The binder covers a mostly helical surface of a DUF433 domain-containing protein from Chloroflexota, where exposed hydrophobic side chains lie among charged residues and beside a short loop. The binder is a nanobody that meets this surface with its framework, CDR2 and CDR3. Every structure here, like every gain, loss or tie, is computed rather than measured.

Target sequence: MPDSPVDVQTIARRLSSLEEQIQELQDLLFSQISPSSPETETEHPYVTRVETILRGEPIVKGTRTPVRAVAEHWKFGDAPEEIARKLPHLQLKQIFDALSYYDDHREEIEHYITQNRVPVDD

Starting nanobody: QWQLVESGGGLVQAGGSLRLSCTASGFTSDIDAMGWYRQTAGNEREWVAFIFDGGITYYADSVKGRFTISRDNAKNTVYLQMNSLKPEDTAVYYCAALEKDENVNLHWGQGTPVTVSS

In silico complex, binder last:
């Protein structure tokens, strides 16, 4: 017997969250085989959104790397040039611009970090 | 035989200002970015400010609003105007440069010490 009844709205919200995660994976898969989708540029020259990549999450332009991935390295304590060595497909200017986006949009990127957490050694 | 020559460091009281400069010479390629790092005793270098070709600038949170980076392309020189200095700004400041053909390899100057007394 469950210890307490689970609220139907709580279950519905969890289902919606799982559906979003599934859609993100499908978008990732489709971007590997689909023609380029239109970009939605941002005020940051190397940060953009593509609806078929991570459901329009902010990414480094010309890559599939989300700003949250760069921000997680930064929060771990990596200097920008150390991030560039660990993510060698990114240029230093792209990393600085992603960190600038994070600084201007902390709440947005922190939300993505929480929803898409990837295990990282301390 | 490239060179990065810093100048402008010294002793200053808290609340004061200093202007650092760094002149680049002898590089075989155009310089894509110049900037400043700083290092306190017993710690790793931390970035302070960078300016890229085309004039885009980035600042570390701890110096935003107090420091201003600028570049004189005719003199191949970068400047760091440091205002409202605090004792925690005490460090050796290193000029850094990134050549256009290099991805992540920064070239470093010898460093110029800055001491901010309380």
């Amino acid at each position: 017997m469950p210890d307490s009844p689970v609220d139907v709205q709580t279950i519905a919200r969890r289902l919606s969250s799982l559906e979003e995660q599934i859609q993100e994976l499908q978008d990732l898969l489709f971007s590997q085989i689909s023609p380029s989708s239109p970009e939605t540029e941002t005020e940051h020259p190397y940060v953009t959104r593509v609806e078929t990549i991570l459901r329009g999450e902010p990414i480094v332009k010309g890559t599939r790397t989300p700003v949250r991935a760069v921000a997680e390295h930064w929060k771990f304590g990596d200097a920008p040039e150390e991030i560039a060595r660990k993510l060698p497909h990114l240029q230093l200017k792209q990393i600085f611009d992603a960190l600038s986006y994070y600084d201007d949009h902390r709440e947005e990127i922190e939300h993505y970090i929480t929803q898409n957490r990837v295990p990282v050694d301390d | 035989q490239w060179q990065l020559v810093e100048s402008g460091g010294g002793l200053v009281q808290a609340g004061g200002s200093l202007r650092l400069s760094c002149t680049a010479s002898g590089f075989t390629s155009d310089i894509d970015a110049m900037g400043w790092y700083r290092q306190t005793a017993g710690n790793e270098r931390e970035w302070v400010a960078f300016i890229f070709d085309g004039g885009i600038t980035y600042y570390a949170d701890s110096v935003k609003g107090r420091f201003t980076i600028s570049r004189d392309n005719a003199k191949n020189t970068v400047y760091l105007q440091m205002n409202s200095l605090k004792p925690e700004d005490t460090a050796v400041y290193y000029c850094a440069a990134l050549e256009k053909d290099e991805n992540v390899n920064l070239h470093w100057g010898q460093g110029t010490p800055v001491t901010v007394s309380s």

Numbering runs sequentially along each chain and follows no antibody scheme. Each design is built on and compared with the reference, the best design so far, initially the starting nanobody.

The first design is p.Asn103Asp/p.Val104Gly in CDR3, where Asn103 rests against target Gln91 and Val104 against target Ala84 and Arg85. It ranks far worse. No reliable complex emerges, and the effect of the added charge cannot be separated from that of the lost side chain.

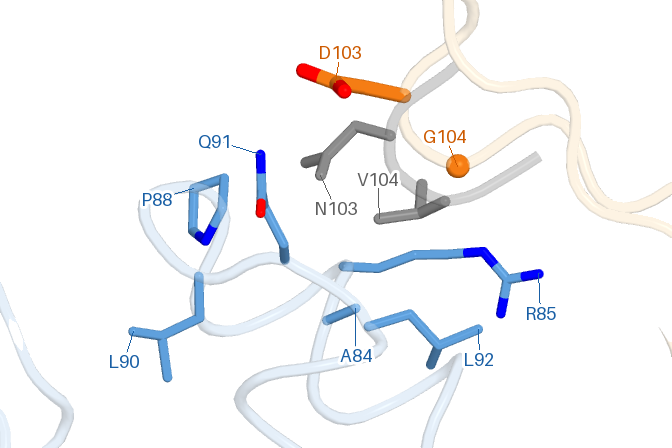
The p.Asn103Asp/p.Val104Gly design laid onto the reference pose near target Ala84, Arg85 and Gln91, with old side chains gray, new ones orange and target residues blue. In every panel, a dashed line is a polar contact in that particular model; the discussion ignores those that don't recur across predictions.

With p.Asn103Val/p.Val104Met, the same positions offer only hydrophobic side chains to target Gln91, Ala84 and Arg85. Predicted binding is greatly reduced, and the nanobody's placement becomes uncertain. Losing the polar amide or lengthening its neighbor could be responsible.

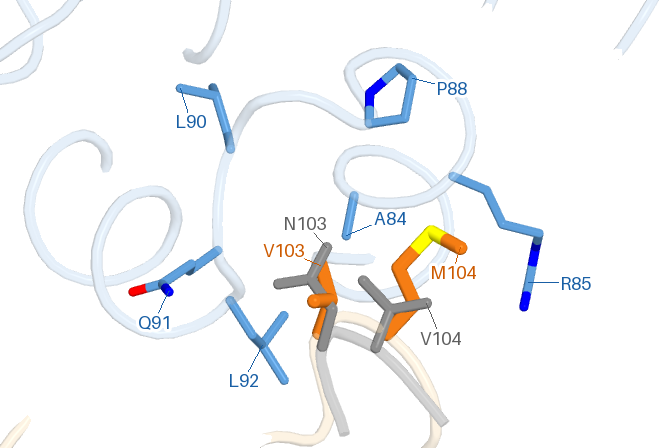
The p.Asn103Val/p.Val104Met substitutions beside target Ala84, Arg85 and Gln91.

On its own, p.Val104Trp replaces the valine touching target Ala84 and Arg85 with a large aromatic residue. This is computed to be strongly unfavorable. There is no dependable model to inspect, but the indole probably needs more room than this helix face allows.

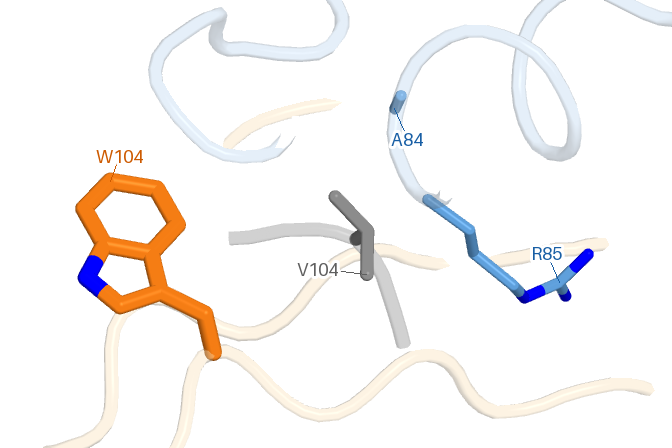
The p.Val104Trp design overlaid on the reference pose at target Ala84 and Arg85.

In CDR2, p.Tyr58Lys changes a tyrosine that lies against target Phe96, Asp97 and Ser100 and hydrogen-bonds to Asp97. The design ranks far worse and finds no convincing placement. Lysine could in principle pair with the aspartate, but apparently cannot replace a ring and hydroxyl working together.

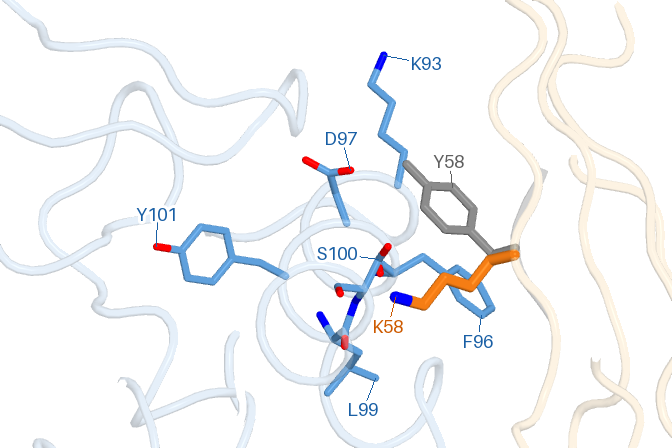
An overlay of p.Tyr58Lys on the reference pose, with target Phe96, Asp97 and Ser100.

The CDR3 pair p.Lys100Val/p.Leu106Phe alters a lysine with no persistent target contact and a leucine that grazes target Glu81 and Leu92. Predicted binding falls sharply, leaving the complex poorly defined. Phenylalanine may crowd the interface, or valine may reshape the loop.

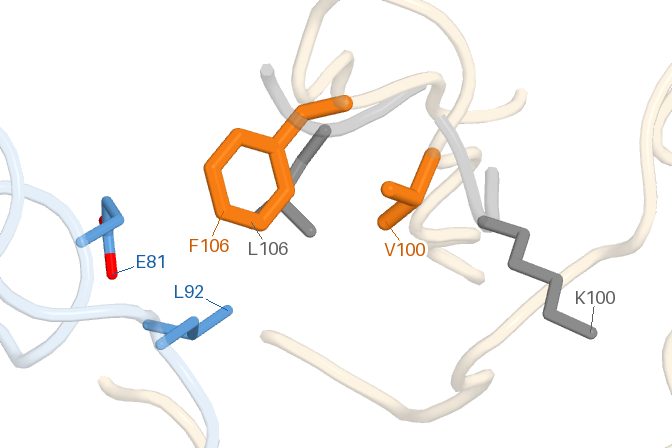
The p.Lys100Val/p.Leu106Phe design in the reference pose, near target Glu81 and Leu92.

Two CDR2 rings change in p.Phe50His/p.Phe52Trp. Both phenylalanines touch target Phe96, and Phe52 also meets target Lys93. The pair ranks far worse, with no trustworthy binding geometry. Aromatic character alone seems insufficient, although either the more polar ring or the larger one could be at fault.

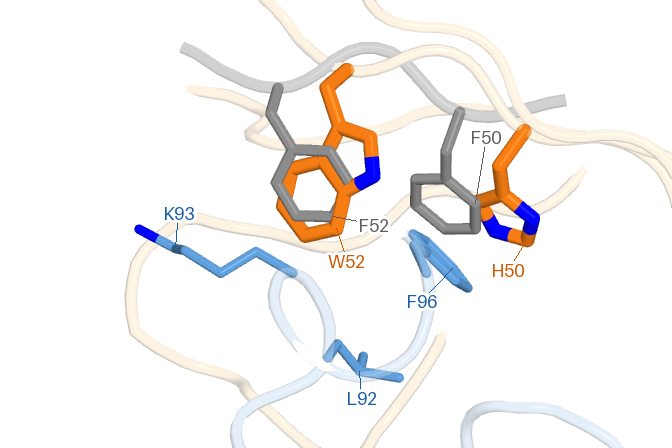
The p.Phe50His/p.Phe52Trp substitutions with target Leu92, Lys93 and Phe96.

The single substitution p.Phe52Ile puts a branched aliphatic chain where the ring meets target Lys93 and Phe96. It proves strongly unfavorable in the computation, and the nanobody cannot be placed reliably. Since isoleucine is also hydrophobic, the ring's flat shape and reach probably matter.

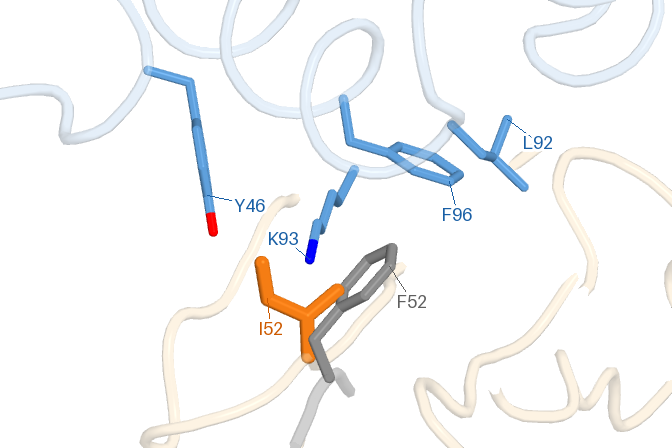
The p.Phe52Ile substitution among target Tyr46, Leu92, Lys93 and Phe96.

In p.Phe50Trp/p.Tyr58Met, both original residues contact target Phe96, and the tyrosine also supplies the hydrogen bond to target Asp97. Predicted binding is much reduced, without a credible complex. Extra bulk at one position and loss of the phenol at the other are both plausible causes.

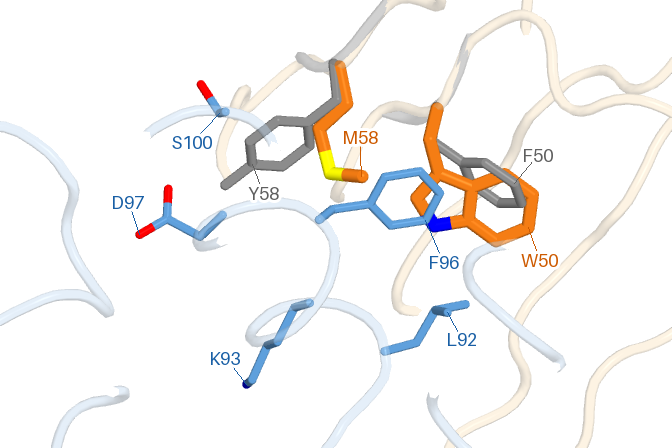
The p.Phe50Trp/p.Tyr58Met design superposed on the reference pose by target Phe96, Asp97 and Ser100.

Back in CDR3, p.Asp101Gly removes an acidic side chain that has no consistent contact with the target. It ranks better and becomes the reference. Glycine makes no steady contact either, but the interface shifts elsewhere. Binder Phe52 reaches target Leu92, and framework Lys64 gains a salt bridge to target Asp104. Framework Asp61 settles against target Asp103 while losing its bridge to target Arg106, and framework Glu44 no longer sits close to the like-charged target Glu82. Added loop freedom or reduced negative charge may help, though no direct contact explains the gain.

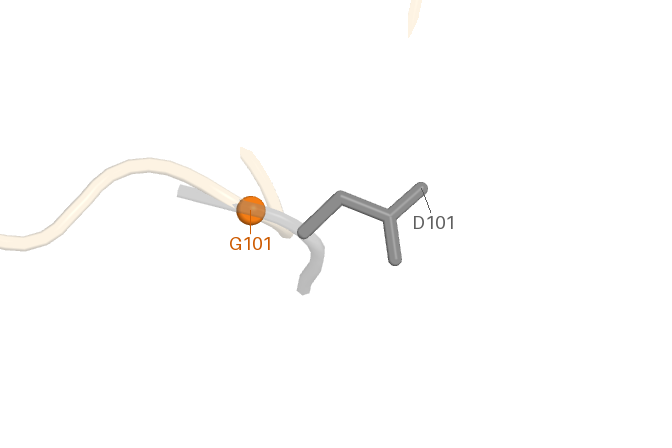
A close-up of p.Asp101Gly, with no target residue near enough to draw.

On this background, p.Val104Gly/p.Leu106Phe changes a valine that touches target Ala84 and Arg85, with a backbone hydrogen bond to the latter, and a leucine now seated against target Glu81. The design ranks far worse and has no well-defined placement. Both designs containing Phe106 have fared poorly, which casts suspicion on it without isolating it.

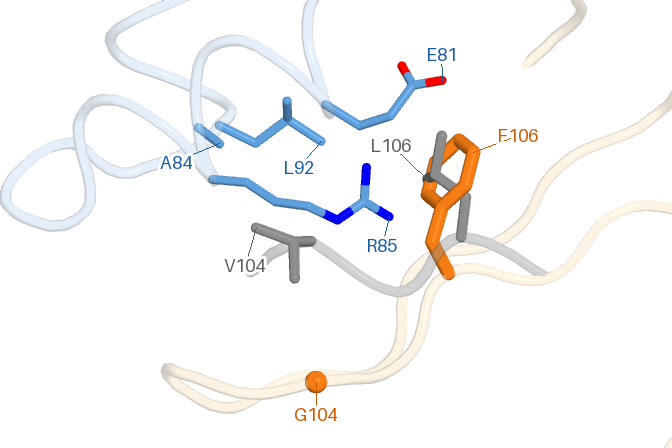
The p.Val104Gly/p.Leu106Phe design laid onto the reference pose at target Glu81, Ala84 and Arg85.

In p.Glu102Pro/p.Val104Gly, the same valine is trimmed while proline replaces a CDR3 glutamate that lacks a stable target partner. Predicted binding is greatly reduced, and the modelled complex is unreliable. Proline may force an unsuitable loop shape, but its effect is entangled with the glycine's.

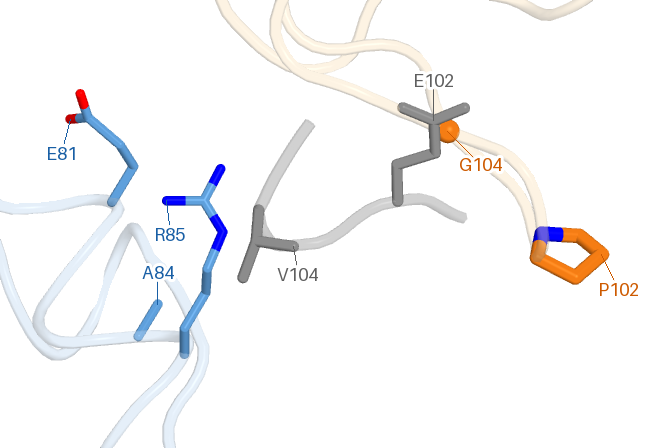
An overlay of p.Glu102Pro/p.Val104Gly on the reference pose, near target Glu81, Ala84 and Arg85.

The substitution p.Asn103Ile replaces an asparagine that, in this reference, hydrogen-bonds to the backbone of target Leu90 and Leu92 and leans on Gln91 between them. It ranks worse. Isoleucine only brushes target Ala84, Leu90 and Leu92, and binder Ile56 loses a contact with target Pro45. The target loop's exposed backbone probably needs a polar partner, which a hydrocarbon side chain cannot be.

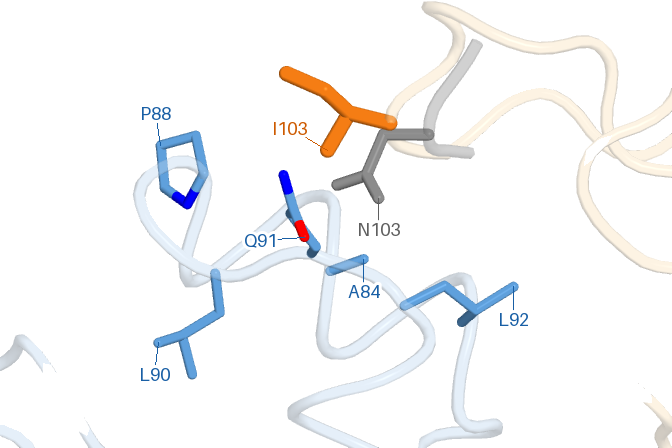
The p.Asn103Ile substitution beside target Leu90, Gln91 and Leu92.

With p.Phe52Glu/p.Leu106Lys, charges replace the ring against target Leu92, Lys93 and Phe96 and the leucine against target Glu81. The computed effect is strongly unfavorable, and no clear binding mode remains. Each new charge has an opposite one nearby on the target, but that apparently cannot repay the lost hydrophobic contact.

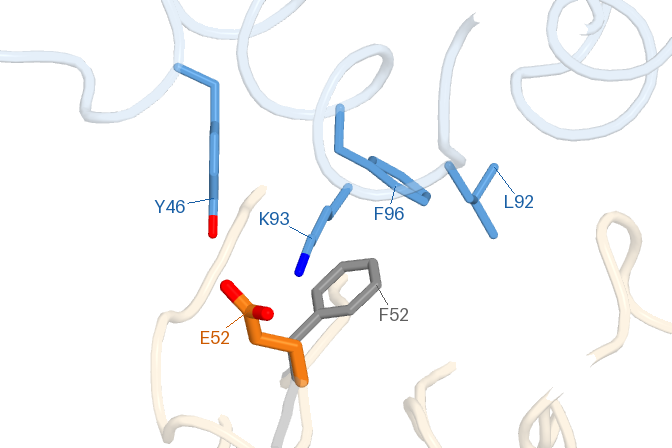
The p.Phe52Glu substitution in the reference pose, with target Leu92, Lys93 and Phe96.

At the same positions, p.Phe52Tyr/p.Leu106Val adds a hydroxyl to the ring beside target Phe96 and shortens the side chain at target Glu81. This ranks far worse, with the nanobody's position unresolved. The hydroxyl may be hard to bury, or valine may fall short of its partner.

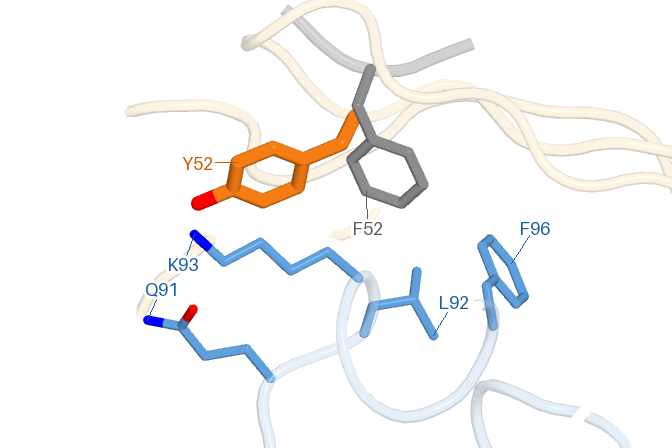
The p.Phe52Tyr substitution near target Gln91, Leu92, Lys93 and Phe96.

The design p.Gly54Asp/p.Val104Gly alters a CDR2 glycine with no lasting target contact and the valine against target Ala84 and Arg85. Predicted binding is improved, and both substitutions enter the reference. Binder Asp54 forms a salt bridge with target Lys93, while Gly104 gives up the valine's packing but keeps the backbone hydrogen bond to target Arg85. Binder Lys64 loses its bridge to target Asp104. The new charge pair is a plausible source of the gain, though it is not tested alone. Glycine at binder position 104 is evidently acceptable here, so its earlier poor showings probably depend on the accompanying substitutions.

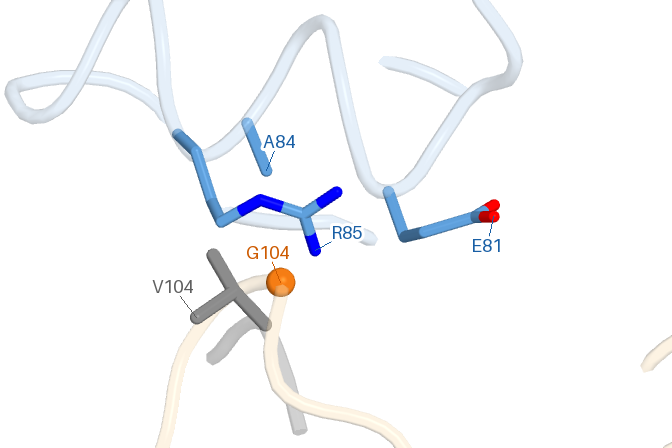
The p.Val104Gly substitution with target Glu81, Ala84 and Arg85.

Next, p.Phe52Lys puts a flexible cation in place of the ring contacting target Leu92, Lys93 and Phe96. It ranks far worse and yields no dependable complex. The likely cost is lost aromatic packing, perhaps compounded by repulsion from target Lys93.

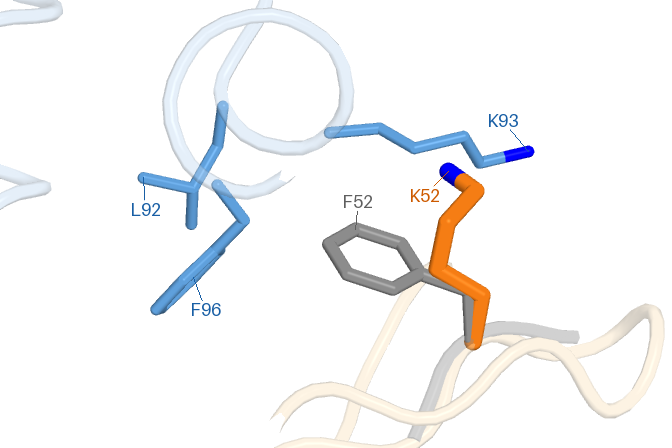
The p.Phe52Lys design superposed on the reference pose beside target Leu92, Lys93 and Phe96.

In p.Ala33Gly/p.Glu99Leu, a CDR1 alanine and a CDR3 glutamate change, neither of which holds a contact with the target. The pair is computed to be favorable and is carried forward. Neither new residue engages the target steadily, so contacts do not explain the result. An effect on loop conformation or overall charge is possible.

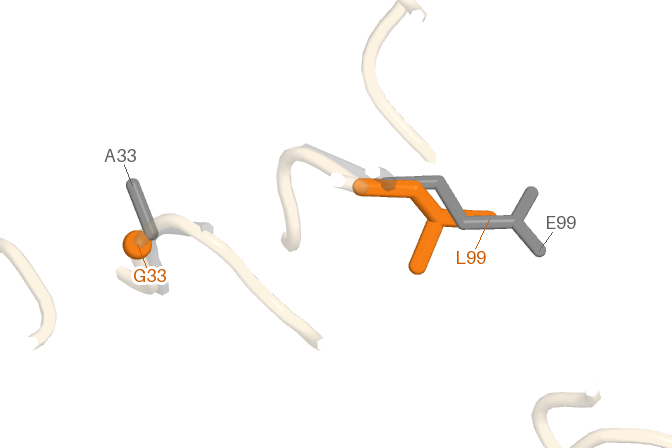
A close-up of p.Ala33Gly/p.Glu99Leu, with no target residue within drawing range.

In CDR1, p.Asp30Ser replaces an aspartate that has no regular partner on the target. Predicted binding is essentially unchanged, and the reference stays as it is. Serine finds no partner either, as expected for a position away from the interface.

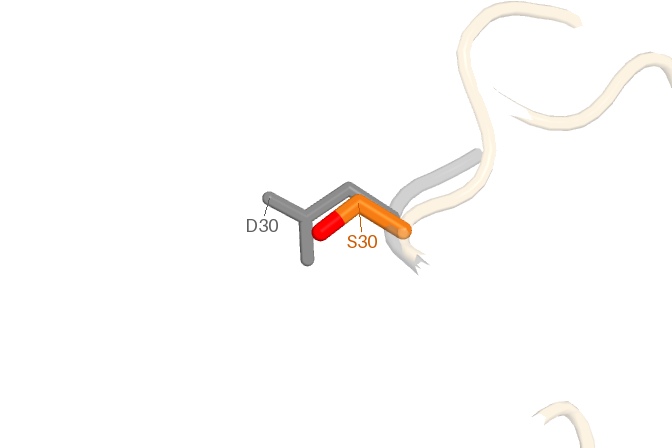
A close-up of p.Asp30Ser, with no target residue close enough to show.

The best design overall is p.Ala33Gly/p.Gly54Asp/p.Glu99Leu/p.Asp101Gly/p.Val104Gly. It ranks far better than the starting nanobody, and its interface is predicted with confidence.

Its sequence: QWQLVESGGGLVQAGGSLRLSCTASGFTSDIDGMGWYRQTAGNEREWVAFIFDDGITYYADSVKGRFTISRDNAKNTVYLQMNSLKPEDTAVYYCAALLKGENGNLHWGQGTPVTVSS

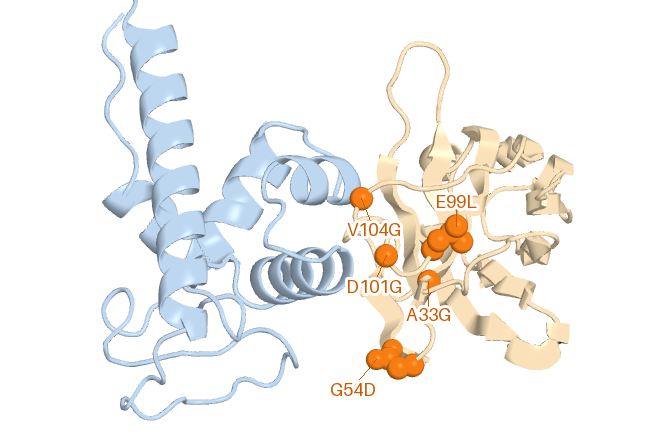
The whole final complex, with the target pale blue, the binder pale orange and side chains that differ from the start as orange spheres.

The predictions favor an aromatic cluster around target Phe96, made of binder Trp47, Phe50, Phe52 and Tyr58, with Trp47 also covering target Trp74 and Pro80. Single substitutions support keeping phenylalanine at position 52 and tyrosine at position 58. Around this core they favor matched polar groups: binder Asn103 for the backbone of target Leu90 and Leu92, the Tyr58 hydroxyl for target Asp97, and probably binder Asp54 for target Lys93. In the best model, framework Tyr37 also hydrogen-bonds to target Glu81, Asp61 bridges to target Arg106, and Lys64 bridges to target Asp103 and Asp104, although these binder positions are never varied.

In CDR3, the predictions favor glycine at position 101 and a small residue at 104 whose backbone can reach target Arg85. Leucine is the safer choice at 106, though it is only ever changed alongside another residue. They argue against a bulky ring at binder position 104, a hydrophobic residue at 103, and trading the core aromatics for charges, even where an opposite charge lies nearby on the target.